Client: A methionine at the start of a helix stands out in this site, on a bacterial GAF domain. I have the target and a 63-residue minibinder.

Target: MQQDTQDTQVRRGAIGPWLQGFIADHGGIAGTVHVVEGGALALAAAVNIPEKVQEITRTVPRGKGMAGLAWERGVPVQTCNLQTDTSGDVRPGARAVSAQAAVALPVRDASANVRAVVGIAFAGERELGREELARLAERAATLPA

Starting binder: PLTEEEMDRLFDRLIADPRLTRREAERRIRAAGADEEQRRRLILMWRGAAFARRFTGDLGALQ

The predicted pose of the binder on its target:
């Protein structure tokens, strides 16, 4: 299909290709971009996420899920951060094998307000270190407006 | 090996269970007769769905 000269004002036109490159460059298996619109996060692009799942994940309130938390907190949220919030008895069994690593990366506008959240998932379980998170966040900041 | 239609139906069944573990998903995919490349593809799609649901907090909303 041709999207070359058909450039439209559709925001997803530039964000989609950007996300594909972002996921590929960082070894991800799937990813999303949600933009802040009307007091909620709205899905603007997705990679390797089936369409029916995109429909149910299209709108995210502040504070909900990794994306809503990253928006609310203004800092990256990764899968292992959610485990540390259980406060109490941790059952390491099934949770130890359940989650692939994933990160929600808030992206700010010129006024330092979060304008979008970029998500990336990886194939295996791992905790991303500070240096890797900083690189991801820096690249995520290049997200087209 | 599966047809594309069989793969789509299998995928739909996998994501219909929001509590399905990775091990059980892999078991079902093998039992259905998927070849190695089909298994990789199905696991990738299923994991993308699992990621998206956790990412947005919509863990039981595939009705």
């Amino acid at each position: 299909m041709q999207q070359d000269t058909q450039d439209t004002q559709v925001r997803r036109g530039a964000i989609g290709p950007w996300l594909q490159g972002f996921i590929a460059d960082h070894g991800g298996i799937a990813g999303t971009v949600h933009v802040v619109e009307g007091g909620a996060l709205a899905l603007a692009a997705a990679v390797n996420i089936p369409e029916k799942v995109q429909e149910i994940t299209r709108t995210v309130p502040r504070g909900k899920g990794m994306a809503g938390l990253a928006w609310e907190r203004g800092v990256p949220v990764q899968t292992c951060n959610l485990q540390t919030d259980t406060s109490g008895d941790v059952r390491p069994g099934a949770r130890a094998v359940s989650a692939q690593a994933a990160v929600a990366l808030p992206v700010r506008d010129a006024s330092a307000n979060v304008r979008a959240v970029v998500g990336i998932a990886f194939a295996g379980e791992r905790e991303l270190g500070r240096e890797e998170l900083a690189r991801l966040a820096e690249r995520a900041a290049t997200l087209p407006a | 090996p599966l047809t594309e239609e069989e793969m789509d139906r299998l995928f739909d069944r996998l994501i219909a269970d929001p509590r399905l573990t990775r091990r059980e998903a892999e078991r079902r995919i093998r039992a259905a007769g998927a070849d190695e490349e089909q298994r990789r593809r199905l696991i990738l799609m299923w994991r993308g769905a699992a990621f998206a649901r956790r990412f947005t907090g919509d863990l039981g909303a595939l009705q």

Consultant: That is the target's Met66, and the binder approaches it mainly through its third helix. All structures and binding effects here are computed, not measured. Each trial builds on the best design so far and is compared with it.

Client: What about T56F? The binder's Thr56 rests against target Thr57 and Val60.

Consultant: It comes out behind in the prediction. The ring adds target Thr32, His34 and Ala67, but binder Phe51 loses target Ala30 and Gly31. The bulk probably unseats the helix, so it is dropped.

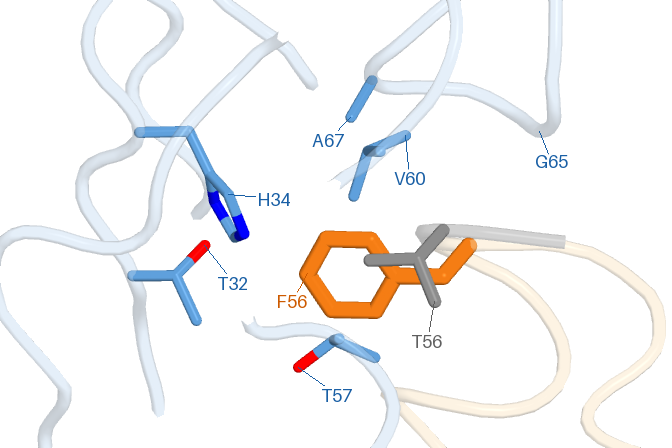
T56F near target Thr32, His34, Thr57 and Val60, with the old side chain gray, the new one orange and target residues blue. These views use one predicted model apiece and draw its polar contacts as dashes; the discussion ignores those that don't recur across predictions.

Client: And L62D? That loop leucine lies against target Ile56.

Consultant: It is predicted to be neutral and is not kept. Aspartate makes no lasting contact, suggesting the leucine contributes little.

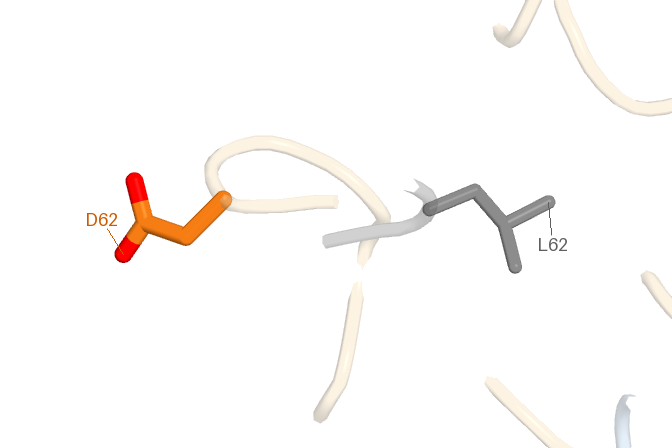
L62D, with the old binder overlaid on the new pose and no target residue close enough to draw.

Client: G48D replaces a glycine that skims target Ala30, Asn48 and Ile49.

Consultant: The modelled interface deteriorates, so glycine stays. Aspartate only brushes target Ile29 and Gln100, while binder Arg47 loses its hydrogen bond to the target's Ala123 backbone and binder Phe51 loses some packing. A charge probably suits this largely nonpolar patch poorly.

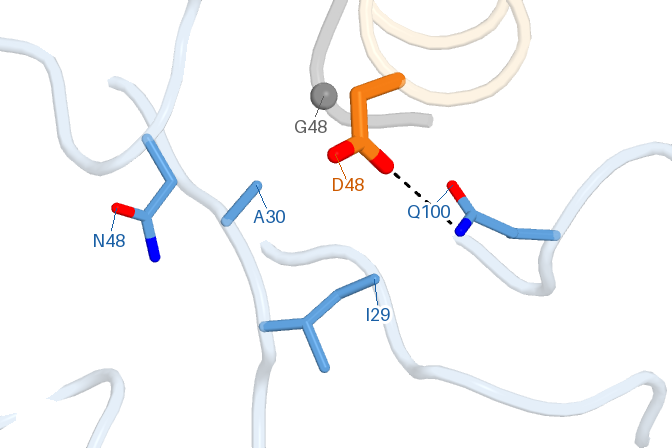
G48D among target Ile29, Ala30, Asn48 and Gln100.

Client: How does A61D fare? The alanine just grazes target Ile56.

Consultant: Predicted affinity is essentially unchanged, and alanine stays. The aspartate finds no steady partner and presumably faces solvent.

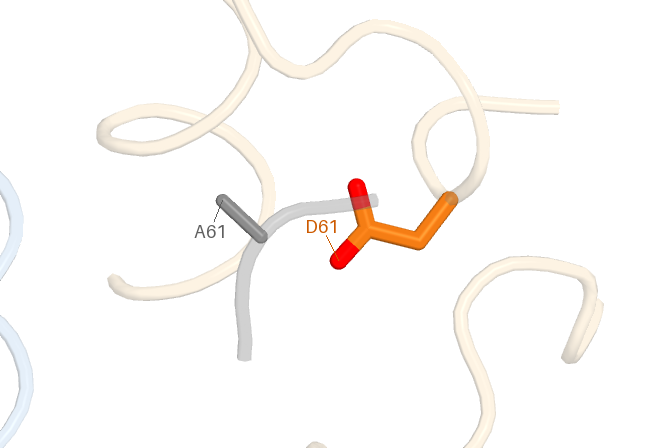
A61D, with the old binder overlaid on the new pose and no target residue within drawing range.

Client: Take F55R. Binder Phe55 sits against target His34, Met66, Ala67, Ala104 and Gly119, with backbone hydrogen bonds to Met66 and Ala67.

Consultant: Predicted affinity decreases sharply, and the binder cannot be placed reliably. Burying a long, charged side chain in that pocket is probably too costly. It is discarded.

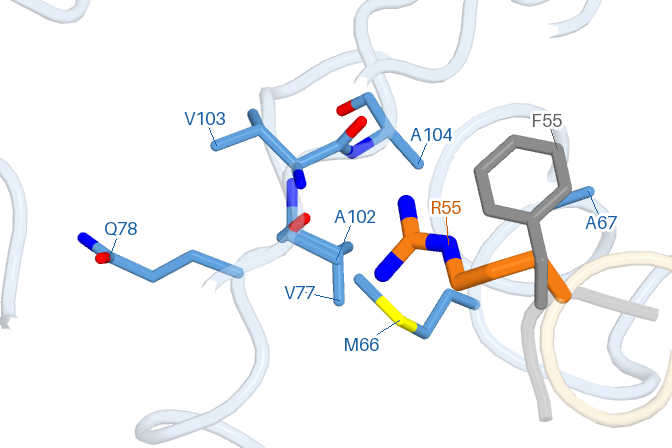
F55R, overlaid on the earlier design's pose, near target Met66, Ala67, Ala102 and Ala104.

Client: What of R22G+F55W+T56N+L62V? Arg22 has no regular partner, Phe55 occupies that pocket, Thr56 meets target Thr57 and Val60, and Leu62 meets target Ile56.

Consultant: The set is predicted to be deleterious and is dropped. Its binding arrangement is uncertain. Tryptophan may overfill the pocket, but no single substitution can be blamed.

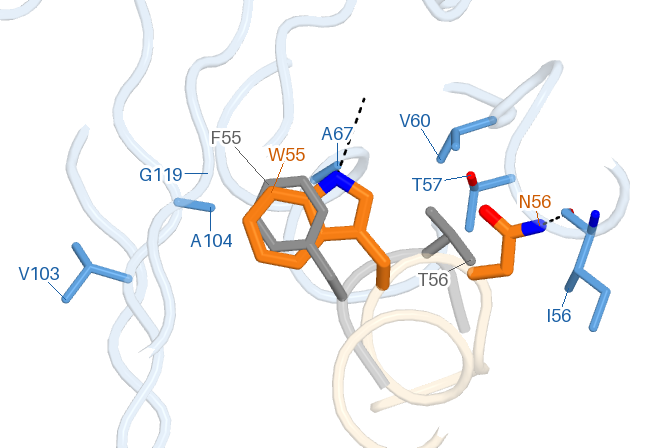
F55W and T56N near target Thr57, Val60, Ala67 and Ala104.

Client: And F55G, removing the ring from beside target Met66 and Ala104?

Consultant: That is expected to hurt, and no dependable placement emerges. Glycine probably leaves the pocket empty and loosens the helix. Phenylalanine stays.

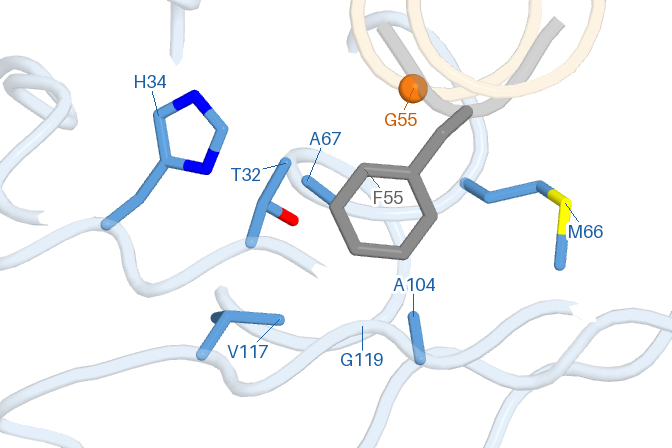
F55G near target His34, Met66, Ala67 and Ala104.

Client: A50V changes an alanine with no consistent target contact.

Consultant: It comes out ahead in the prediction and becomes the best design so far. Valine only grazes target Gln100, while binder Arg53 now leans on target Ile56. The helix may settle differently, though these contacts explain little.

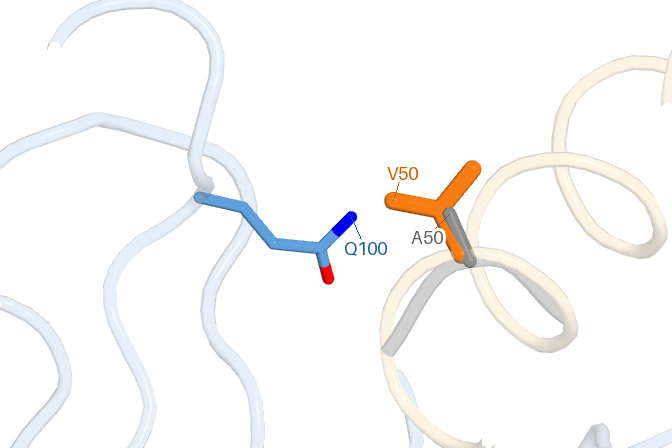
A50V beside target Gln100.

Client: What does F55M do to the ring's hold on target His34, Met66, Ala67, Ala104 and Gly119?

Consultant: The prediction is level, so it is not adopted. Methionine keeps the backbone bonds and that packing, except for His34. Binder Arg22 also gains a salt bridge to target Glu125. A flexible, nonpolar chain can apparently replace the ring.

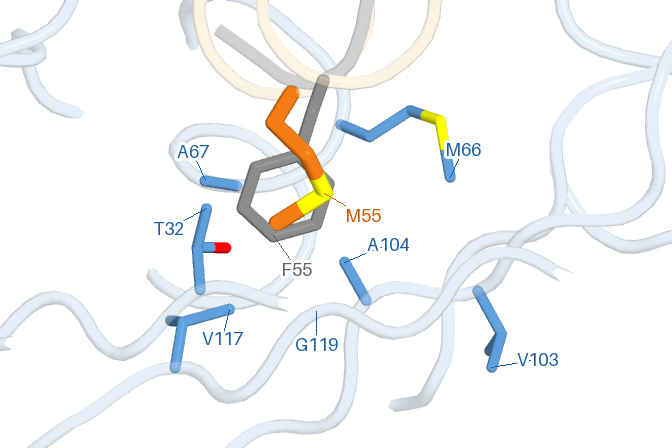
F55M among target Met66, Ala67, Ala104 and Gly119.

Client: In the first helix, Phe11 covers target Pro50, Lys52 and Val53. What about F11W?

Consultant: Predicted affinity decreases, so phenylalanine stays. Tryptophan holds only Pro50, and binder Arg53 leaves target Ile56. Despite new contacts elsewhere, the larger ring seems a poorer fit.

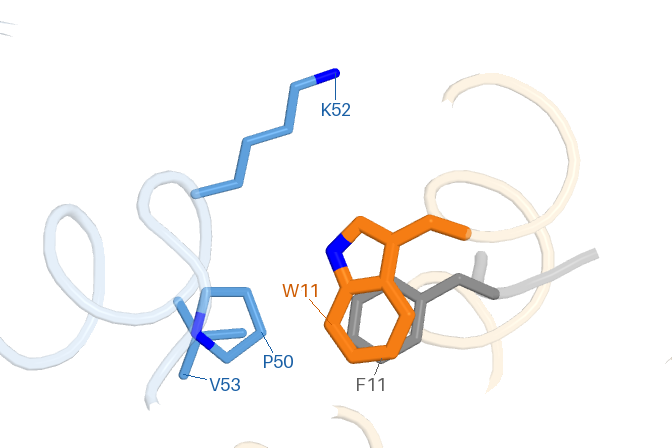
F11W by target Pro50, Lys52 and Val53.

Client: And D58N? In this design, the loop aspartate only brushes target Ile56 and Lys64.

Consultant: The modelled interface improves, and the substitution is carried forward. Asparagine nestles against Ile56 and hydrogen-bonds to its backbone. The likely reason is that an amide can donate to a backbone carbonyl, which a carboxylate cannot.

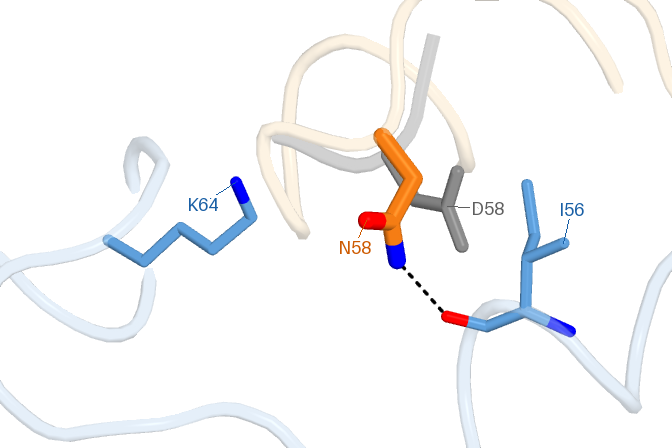
D58N near target Ile56 and Lys64.

Client: Consider D12Q+I15A+M45K+L62A. Asp12 forms a salt bridge with target Lys52, which Ile15 skims. Met45 lies on target Pro50, and Leu62 on target Val53 and Ile56.

Consultant: This falls far behind in the prediction and is discarded. The salt bridge disappears, both alanines lose touch, and binder Lys45 still meets Pro50. Losing the grip around Lys52 may matter, but the effects cannot be separated.

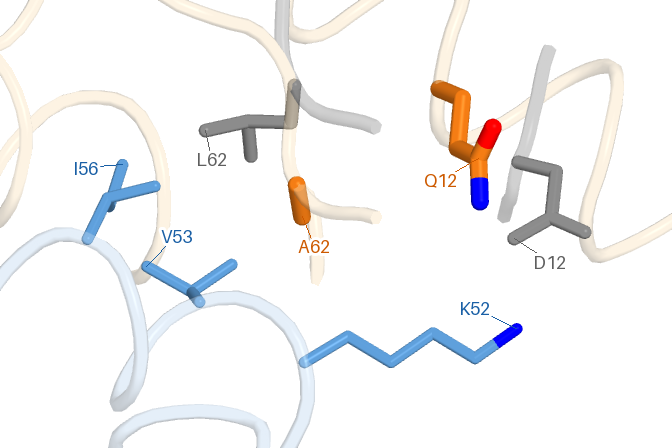
L62A and D12Q with target Lys52, Val53 and Ile56.

Client: What about F55N, where the ring now contacts target His34, Ala67, Ala104 and Gly119?

Consultant: It is predicted to be neutral and is not kept. Asparagine preserves the backbone bonds and adds hydrogen bonds to target Thr32 and the Ala67 backbone. These plausibly offset the lost packing, so the pocket can accept an uncharged polar group.

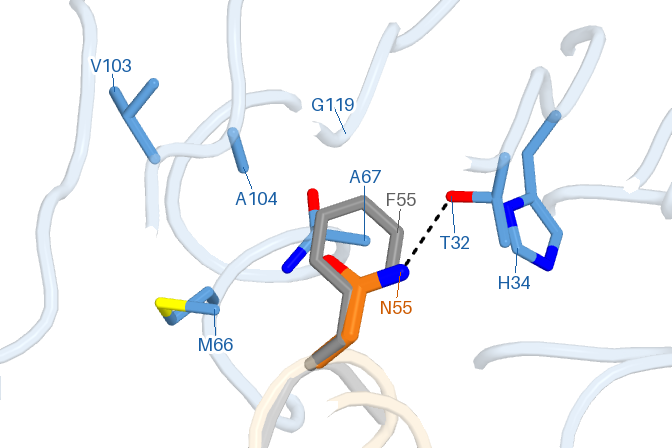
F55N among target Thr32, His34, Met66 and Ala67.

Client: D12F replaces the aspartate paired with target Lys52.

Consultant: It is expected to hurt, so aspartate stays. The ring lies against Lys52, but the salt bridge goes and binder Phe11 loses that lysine. Packing seems a poor exchange for charge pairing here.

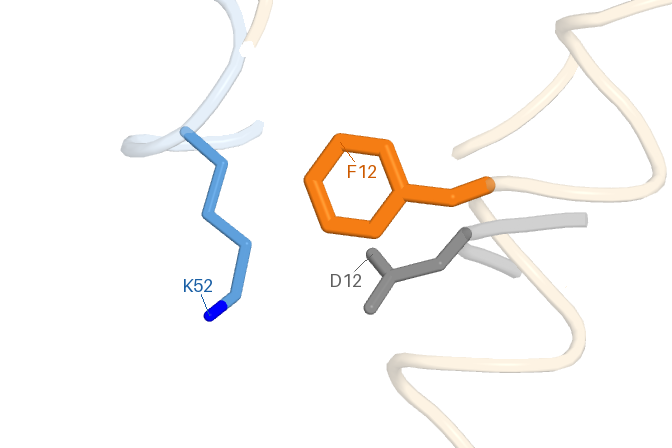
D12F beside target Lys52.

Client: And F51H+R54S+N58S+L62R? Phe51 sits on target Gly31, Ile49, Ala102 and Gly119 through Ala121. Arg54 bonds to the target's Met66 backbone, Asn58 to its Ile56 backbone, and Leu62 touches its Val53 and Ile56.

Consultant: The modelled interface deteriorates badly, and the set is dropped. Histidine retains only Ala121, Ser58 loses the hydrogen bond and Arg62 has no steady partner, though Ser54 keeps its backbone bond. Uncovering the nonpolar strand surface is a plausible cause, but it is not isolated.

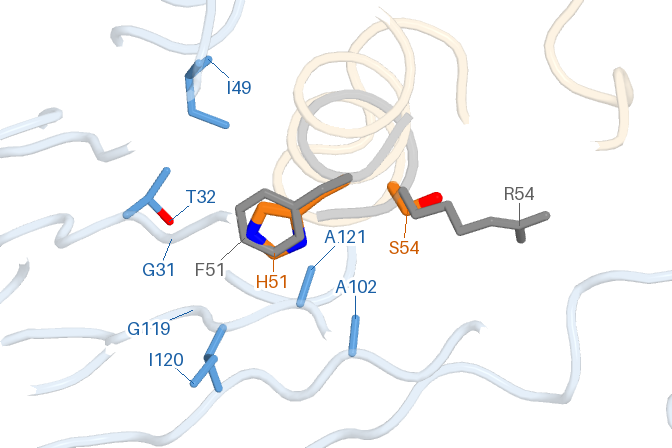
F51H and R54S, with target Gly31, Ile49, Ala102 and Ala121.

Client: How about G48I+R53F+F55M+T56S? Gly48 skims target Asn48 and Ile49, Arg53 now only grazes target Ile56, Phe55 fills its pocket, and Thr56 meets target Thr57 and Val60.

Consultant: Predicted affinity increases, making this the best design so far. Binder Ile48 packs against target Ala30, Asn48 and Ile49, and binder Phe53 against target Ile56 and Thr57. Met55 holds the pocket, and Ser56 keeps Thr57. Added nonpolar coverage may explain it. F55M alone is neutral in an earlier design, and the credit belongs to the group.

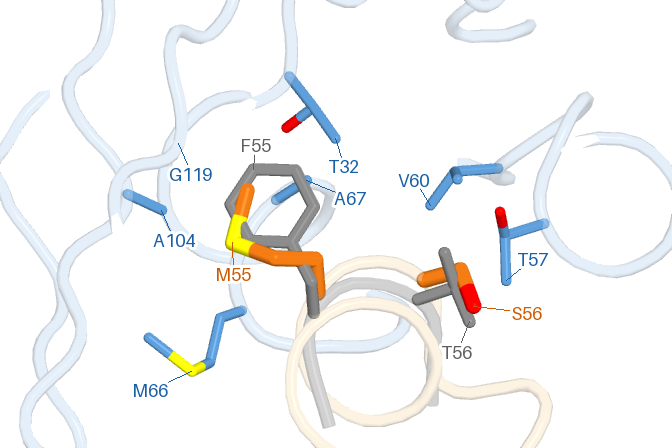
F55M and T56S near target Thr57, Val60, Met66 and Ala67.

Client: Q63N shortens a terminal glutamine that makes no lasting target contact.

Consultant: The prediction hardly moves, and glutamine stays. Asparagine also finds no partner, probably because this end lies outside the interface.

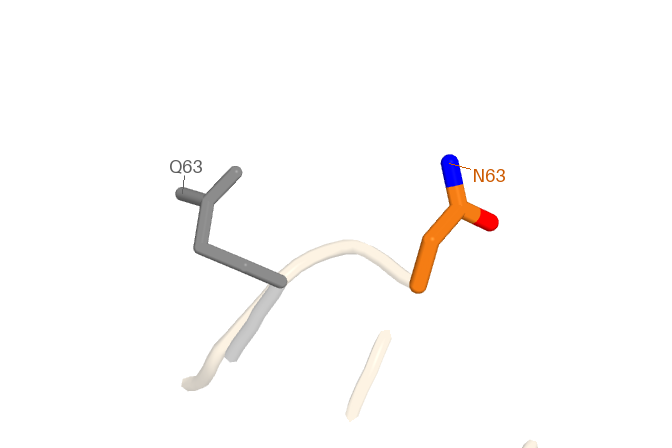
Q63N, with the old binder overlaid on the new pose and no target residue near enough to show.

Client: And R54A? The arginine bonds to target Met66, backbone to backbone.

Consultant: It is predicted to be deleterious, so arginine stays. Alanine keeps that bond and touches target Met66 and Val97, yet binder Phe11, Ala52 and Phe53 each lose a contact. The local contacts do not explain the decline.

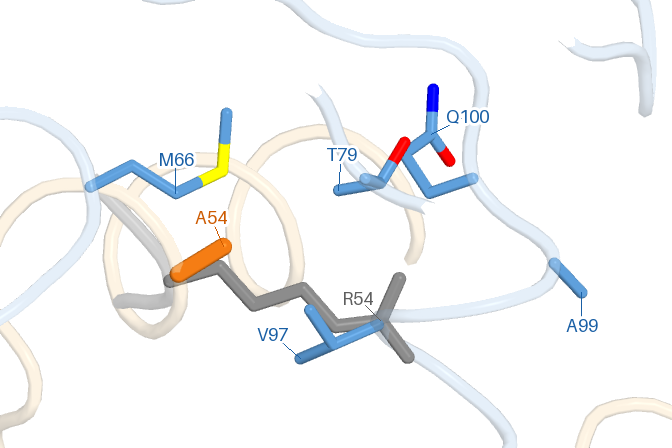
R54A near target Met66, Val97 and Gln100.

Client: What about A49G+S56D+G57A+A61G? Ala49 rests on target Val53 and Ser56 on target Thr57. Gly57 brushes target Lys64 and Gly65, and Ala61 brushes target Ile56.

Consultant: Predicted affinity decreases steeply, and the set is discarded. The binder shifts: Asp56 meets target Ile56, Thr57 and Val60, and Ala57 meets target Lys64, while both new glycines make little or no contact. A more flexible helix or a poorly placed charge could contribute, but neither is tested alone.

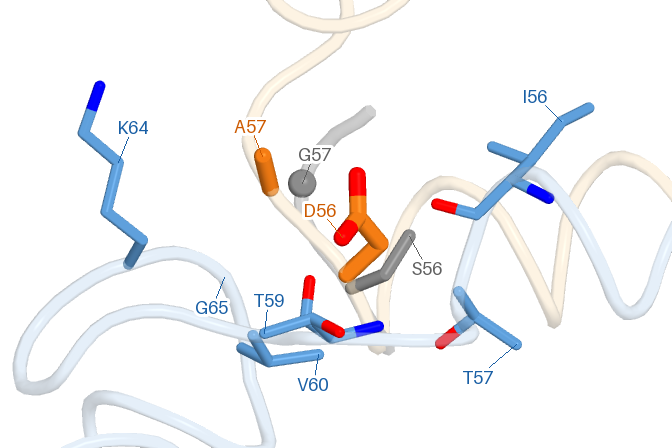
S56D and G57A near target Ile56, Thr57, Val60 and Lys64.

Client: Which design is best overall?

Consultant: The one carrying G48I+A50V+R53F+F55M+T56S+D58N. It comes out far ahead of the start in the prediction, with a confidently modelled interface.

Its sequence is: PLTEEEMDRLFDRLIADPRLTRREAERRIRAAGADEEQRRRLILMWRIAVFAFRMSGNLGALQ

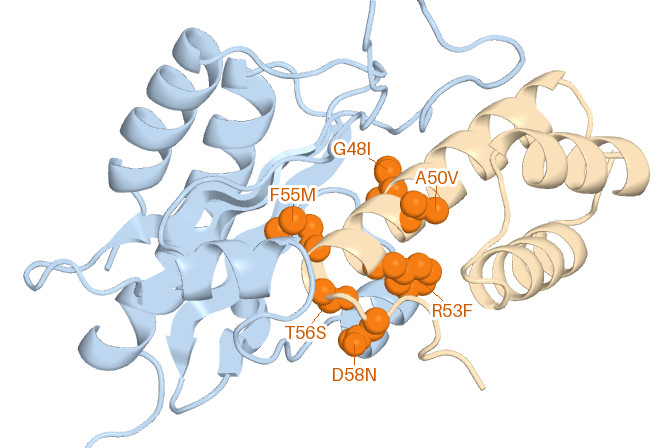
The whole final complex, with the target pale blue, the binder pale orange and side chains that differ from the start as orange spheres.

Client: So what does this target want from a binder?

Consultant: The predictions favor a helix with phenylalanine at binder position 51, over the target's strands, and a medium-sized, uncharged side chain at 55, whose backbone pairs with target Met66 and Ala67. Phenylalanine, methionine and asparagine all serve at 55. Binder Ile48 and Phe53 extend the nonpolar surface, though their support comes only from a combined trial.

Around that core, they favor the binder's Val50 and Arg54, Asn58 bonding to the target's Ile56 backbone, Phe11 over target Pro50 and Val53, and Asp12 paired with target Lys52. Binder positions 61 to 63 look tolerant in the single substitutions tried. The predictions disfavor arginine or glycine at binder position 55, aspartate at 48, phenylalanine at 12 or 56, tryptophan at 11 and alanine at 54.